The binder covered a surface of the target, a HicB family protein from the Patescibacteria group, where a helix lay beside several strands. The helix offered polar and acidic side chains along one stretch and a hydrophobic patch farther on, while the strands exposed side chains and backbone. All structures and binding effects described here were predicted by computation, not measured.

Target sequence: MKQQFTAVYKKSGKCYLGWVEELSGVNTQGRTLDETRKNLEEALGLVLEVNRVISRKDAGVRALREPLSILIPA

Starting antibody Fv: VH: EVQLLESGGGLVQPGGSLRLSCAASGFTFRYYWMNWVRQAPGKGLEWVSSINARGSRTYYADSVKGRFTISRDNSKNTLYLQMNSLRAEDTAVYYCAGGFYNGPPDVWGQGTTVTVSS VL: DIQMTQSPSSLSASVGDRVTITCRSSQRDIKYLNWYQQKPGKAPKLLIFVVSNLQSGVPSRFRGSGSETDFTLTISGLQPEDSATYYCQQYSLFDSTFGGGTKVEIK

Binder residues carry H: for the heavy chain or L: for the light chain, numbered sequentially along each; target residues have no prefix. Each variant was built on, and compared with, the best design so far, called the template.

## Variant 1

H:N52->S, L:Y32->F and L:L93->P were made together. H:N52 had hydrogen-bonded to E42, L:Y32 had rested against Q29, and L:L93 had grazed T28 and Q29. The combination was predicted to diminish binding. No reliable placement emerged, leaving the new contacts unknown, but the shorter serine may have fallen short of E42.

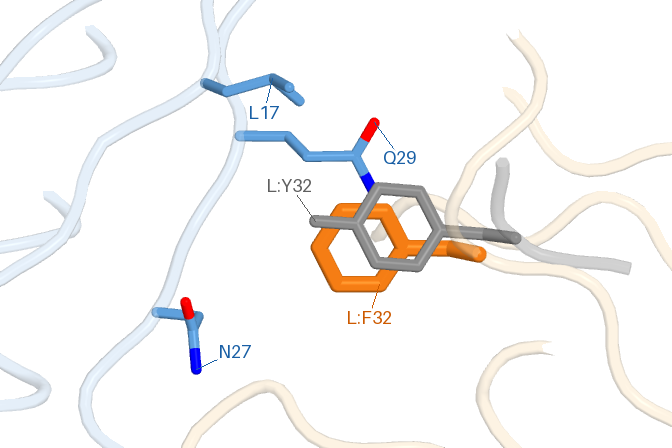
L:Y32->F is shown with target L17, N27 and Q29, with the old side chain gray, the new one orange and target residues blue. In every panel, a dashed line is a polar contact in that particular model; only those that persist from model to model count as bonds in the text.

## Variant 2

H:N52->S was paired with L:K31->F. The asparagine had bonded to E42, and the lysine had only brushed S12 and L17. Predicted affinity decreased, and the binding mode was uncertain. The recurring serine became a suspect, although it was never tested alone.

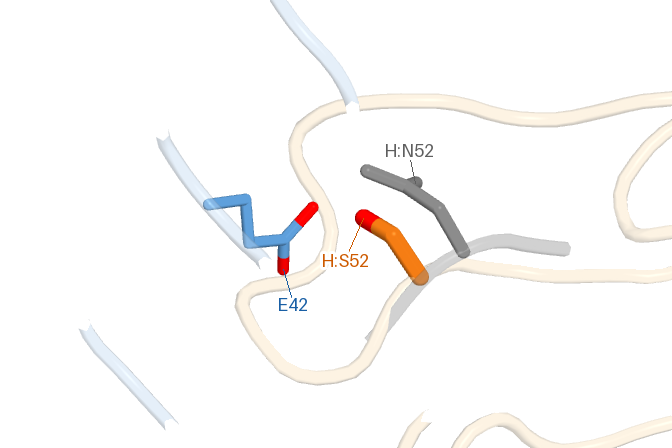
H:N52->S is shown with target E42.

## Variant 3

This variant combined H:Y31->E, H:N52->L and L:L93->R. H:Y31 had lain against L46, E49 and V50, H:N52 had bonded to E42, and L:L93 had skimmed T28 and Q29. It was predicted to bind more weakly and could not be placed with confidence. Leucine's side chain cannot donate a hydrogen bond, and glutamate may have been repelled by E49.

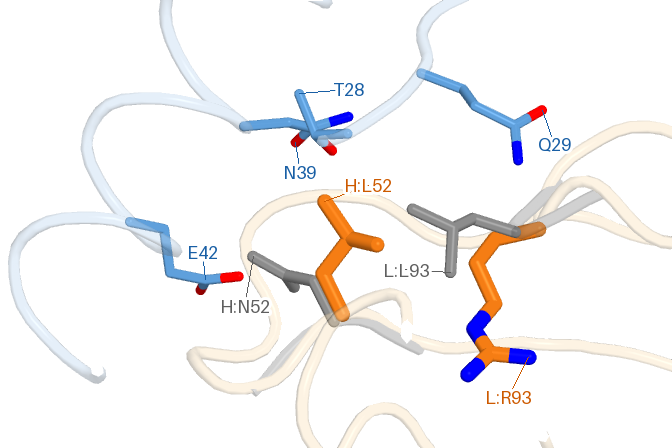
L:L93->R and H:N52->L are overlaid on the template's pose with target T28, Q29, N39 and E42.

## Variant 4

The substitutions were H:R54->L, H:Y101->L and L:F94->S. H:R54 had bonded to E42 through its backbone. H:Y101 had bonded to the G25 backbone and touched A43 and V47, while L:F94 had covered C15, Q29, G30 and R31. Together the changes were predicted to destabilize the complex. The pose was unresolved, but losing the broad ring of L:F94 was one plausible cost.

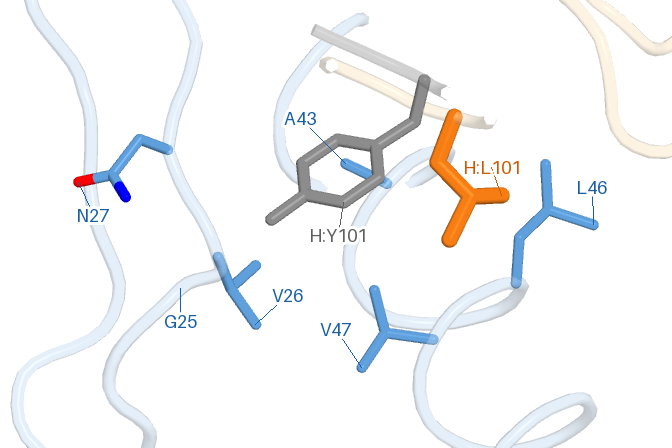
H:Y101->L is shown with target G25, V26, N27, A43, L46 and V47.

## Variant 5

H:N102->R, L:Y91->A and L:F94->D came together. H:N102 had bonded to the side chain and backbone of N27, L:Y91 had grazed Q29, and L:F94 had spanned C15 and Q29 to R31. The set was predicted to impair binding, with no dependable pose. Aspartate might have complemented R31 in charge, but probably could not replace the ring's nonpolar surface.

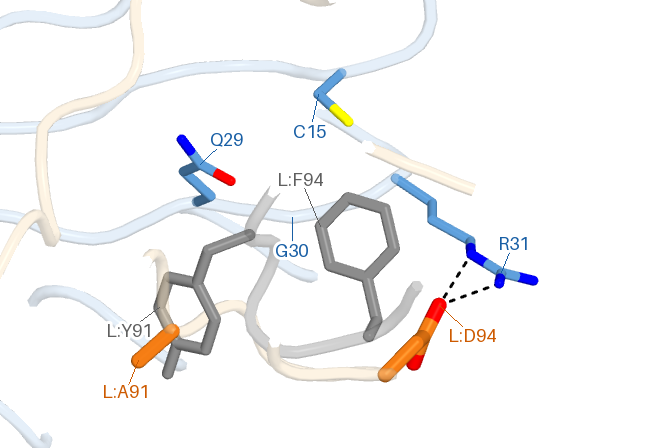
L:F94->D and L:Y91->A are shown with target C15, Q29, G30 and R31.

## Variant 6

H:A53->L joined L:L93->R and L:F94->L. H:A53 had made slight contact with E42 and L46, as had L:L93 with T28 and Q29; L:F94 had lain over C15 and Q29 to R31. Predicted affinity decreased. The arrangement remained uncertain, though the result hinted that hydrophobicity alone might not suffice at L:94.

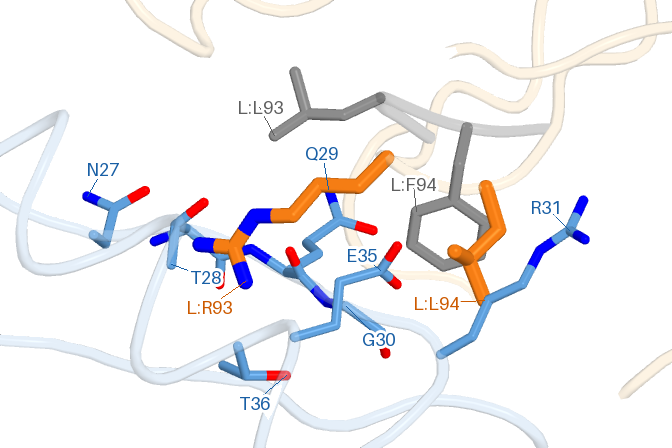
L:F94->L and L:L93->R are overlaid on the template's pose with target N27 to R31, E35 and T36.

## Variant 7

H:N52->K, L:Y91->Q and L:F94->I replaced, respectively, the hydrogen-bond partner of E42, a faint contact with Q29, and the ring over C15 and Q29 to R31. The variant was predicted to bind more weakly and had no trustworthy pose. Lysine may have been too long to exploit the charge of E42, and isoleucine lacked a flat face to lay on the strands.

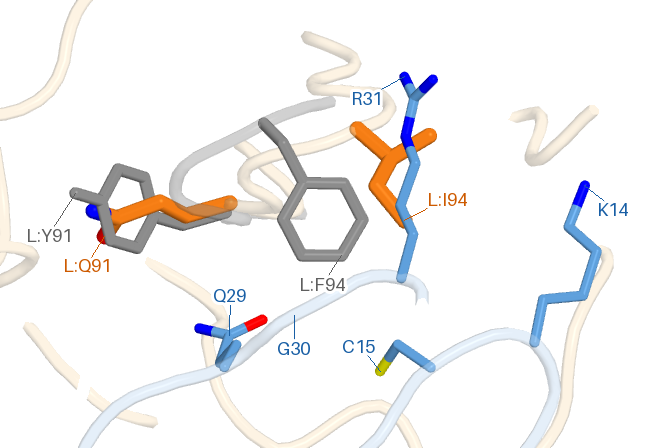
L:F94->I and L:Y91->Q are overlaid on the template's pose with target K14, C15, Q29, G30 and R31.

## Variant 8

H:R30->S and H:Y31->F altered neighbors in the first heavy-chain loop. The arginine had formed a salt bridge with E49, and the tyrosine had touched L46, E49 and V50. The pair was predicted to diminish binding, and the placement was unclear. Phenylalanine kept the ring, so the lost charge or hydroxyl seemed a likelier cause than lost packing.

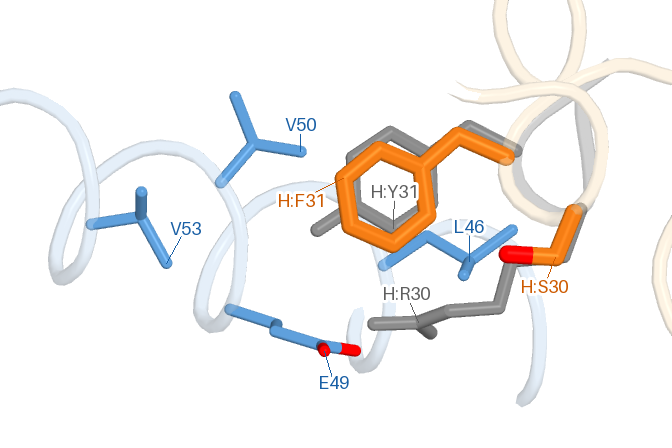
H:Y31->F and H:R30->S are shown with target L46, E49, V50 and V53.

## Variant 9

H:R30->F was combined with L:K31->Y and L:L93->T. H:R30 had paired with E49, while L:K31 had brushed S12 and L17, and L:L93 had brushed T28 and Q29. These changes were predicted to destabilize the complex. No pose was convincing; the missing salt bridge was again a possible reason.

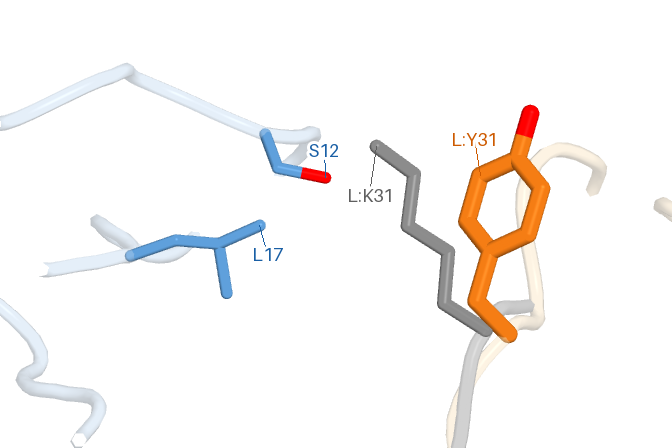
L:K31->Y is overlaid on the template's pose with target S12 and L17.

## Variant 10

H:Y101->L was paired with L:S92->P. The tyrosine had bonded to the G25 backbone and touched A43 and V47, and the serine had grazed Q29. The pair was predicted to improve binding, and this variant became the template.

H:L101 now leaned on L46 and L:P92 on Q29, while H:N102 traded a hydrogen bond to N27 for one to T28. Leucine plausibly suited the helix's hydrophobic patch, and proline may have stiffened its loop. The same leucine had appeared in variant 4, so its accompanying substitutions evidently mattered.

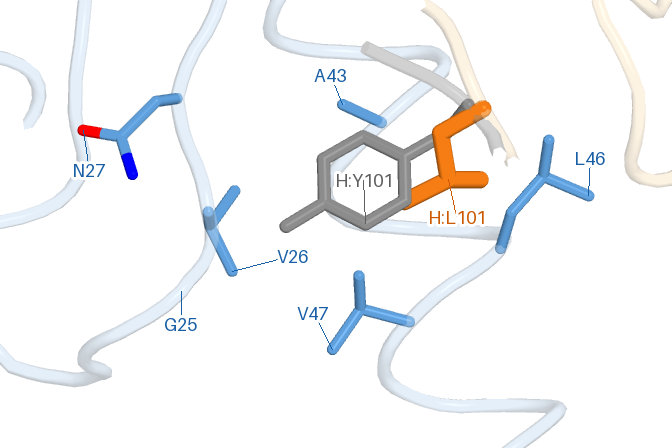
H:Y101->L is shown with target G25, V26, N27, A43, L46 and V47.

## Variant 11

The substitutions were H:R30->H, L:D29->L and L:Y91->V. H:R30 had formed the salt bridge with E49, L:D29 had skimmed S12, and L:Y91 had rested on Q29. Predicted affinity decreased sharply, with no reliable pose. Histidine, shorter than arginine and mostly neutral, was probably a poor partner for E49, though the light-chain changes may also have contributed.

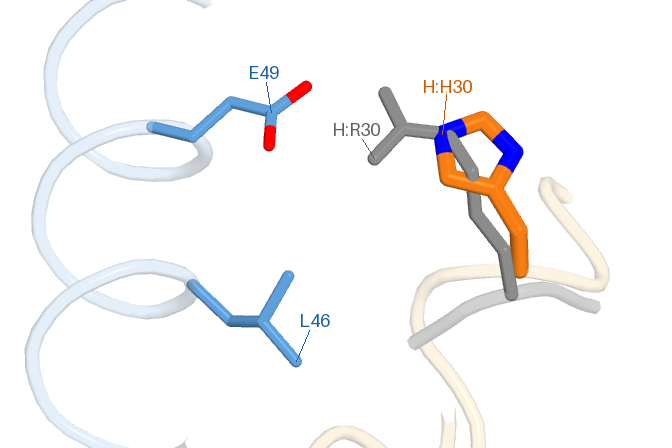
H:R30->H is shown with target L46 and E49.

## Variant 12

H:R54->I, H:N102->H and L:Y91->R were made together. H:R54 had touched E42 and bonded to it through its backbone, H:N102 had bonded to T28, and L:Y91 had rested on Q29. The combination was predicted to boost binding greatly, and all three were carried into the new template.

H:I54 kept the backbone bond. H:H102 hydrogen-bonded to T28 and E42 and nestled against N39, E42 and A43. L:R91 reached the S12 backbone with a hydrogen bond and lay along C15 and Q29. Elsewhere, H:A53 settled against E42, H:R57 touched E35 and the H:T58 backbone bonded to R31, while H:W33 lost its bond to E42. Histidine's compact polar ring may have helped by bridging strand and helix, but no substitution could be credited alone.

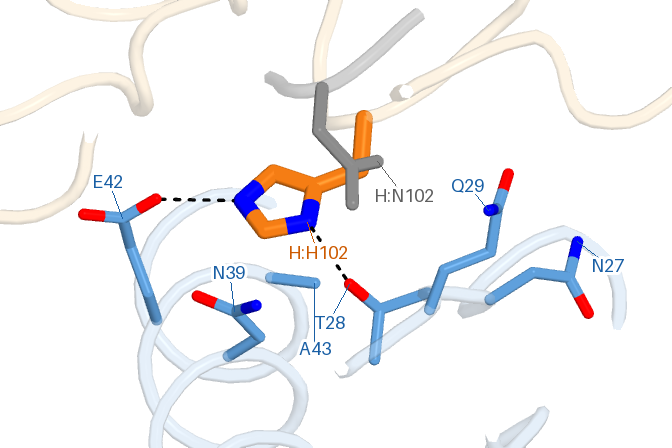
H:N102->H is shown with target N27, T28, Q29, N39, E42 and A43.

## Variant 13

H:L101->F accompanied L:R91->D. In the template, the leucine had touched L46, V47 and V50, and the arginine had bonded to the S12 backbone and touched C15 and Q29. The variant was predicted to bind far more weakly, and its placement was uncertain. Aspartate lacked arginine's reach and hydrogen-bond donors, and phenylalanine may have fitted the helix less well.

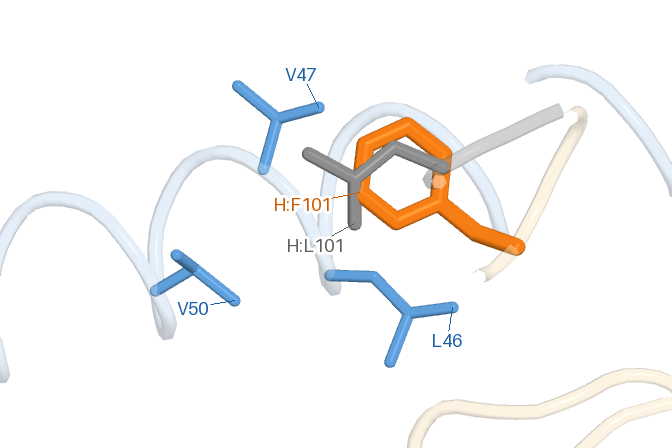
H:L101->F is shown with target L46, V47 and V50.

## Variant 14

This variant combined H:R57->W, H:L101->F and L:Y32->T. H:R57 had stretched along E35, K38 and N39, bonding to N39. H:L101 had covered L46, V47 and V50, and L:Y32 had touched L17 and bonded to N27. The changes were predicted to impair binding severely.

H:W57 touched only E35, and L:T32 made no lasting contact. H:F101 kept the leucine's partners, so the contacts revealed no fault there. The lost packing and hydrogen bonds at the other two positions offered a likelier explanation.

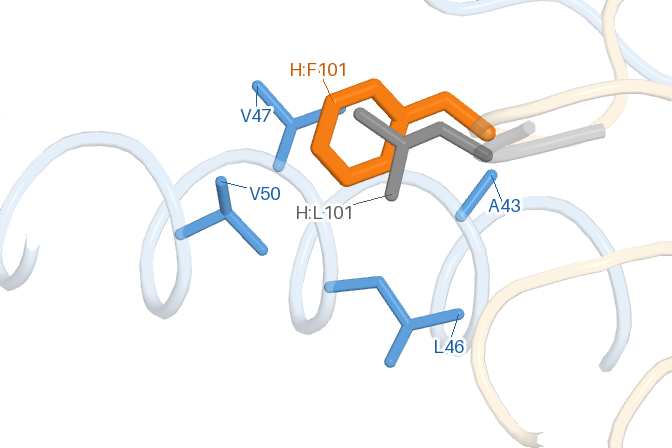
H:L101->F is shown with target A43, L46, V47 and V50.

## Variant 15

L:Y32->H was paired with L:R91->S. The tyrosine had touched L17 and bonded to N27; the arginine had bonded to the S12 backbone and touched C15 and Q29. Predicted affinity was essentially unchanged, and the template was retained.

L:H32 still rested on N27, and L:S91 hydrogen-bonded to Q29. That new bond may have offset the losses, suggesting that arginine was not essential at L:91.

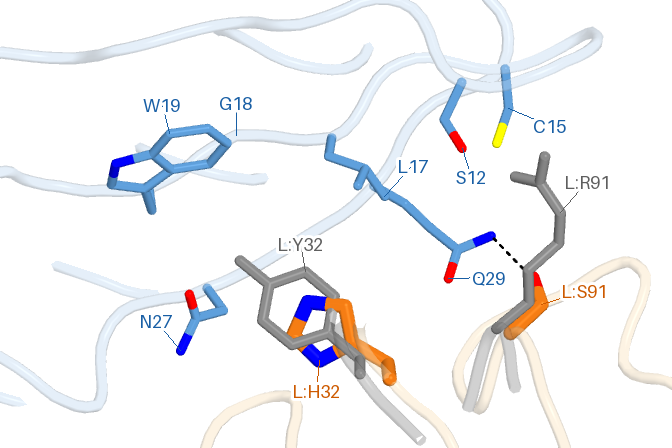
L:Y32->H and L:R91->S are shown with target S12, C15, L17, G18, W19, N27 and Q29.

## The best design and the target's preferences

Variant 12 was the best overall, carrying H:R54->I, H:Y101->L, H:N102->H, L:Y91->R and L:S92->P. It had a confidently modelled interface and was predicted to bind far more tightly than the starting design.

Final sequence: VH: EVQLLESGGGLVQPGGSLRLSCAASGFTFRYYWMNWVRQAPGKGLEWVSSINAIGSRTYYADSVKGRFTISRDNSKNTLYLQMNSLRAEDTAVYYCAGGFLHGPPDVWGQGTTVTVSS VL: DIQMTQSPSSLSASVGDRVTITCRSSQRDIKYLNWYQQKPGKAPKLLIFVVSNLQSGVPSRFRGSGSETDFTLTISGLQPEDSATYYCQQRPLFDSTFGGGTKVEIK

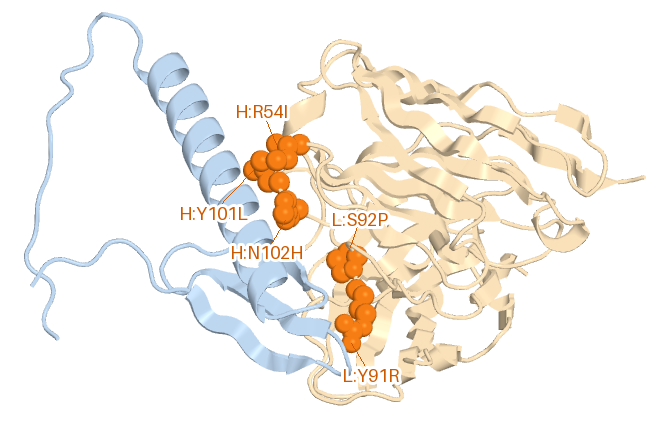
The whole final complex is shown with the target pale blue, the binder pale orange and side chains that differ from the start as orange spheres.

Because substitutions always came in groups, preferences at single positions remained inferences. On the helix's hydrophobic patch of L46, V47 and V50, the predictions favored leucine at H:101 alongside the rings of H:Y31 and H:F100, with H:R30 supplying a positive charge for nearby E49. The polar stretch suited hydrogen-bonding side chains: H:N52 and H:H102 at E42, H:R57 at N39, and H:Y59 at E35 and N39. H:54 bonded through its backbone and could be isoleucine.

On the strands, the predictions favored a flat aromatic ring at L:94 over C15 and Q29 to R31, with L:L93 and L:P92 beside it. They also favored a polar ring at L:32 near N27, and arginine at L:91, or serine when paired with L:H32.

The changes to avoid, on these predictions, were replacing H:R30, H:N52 or L:F94, putting phenylalanine at H:101 or aspartate at L:91, and giving up the contacts of H:R57 and L:Y32 together. Every variant that did so was predicted to bind more weakly.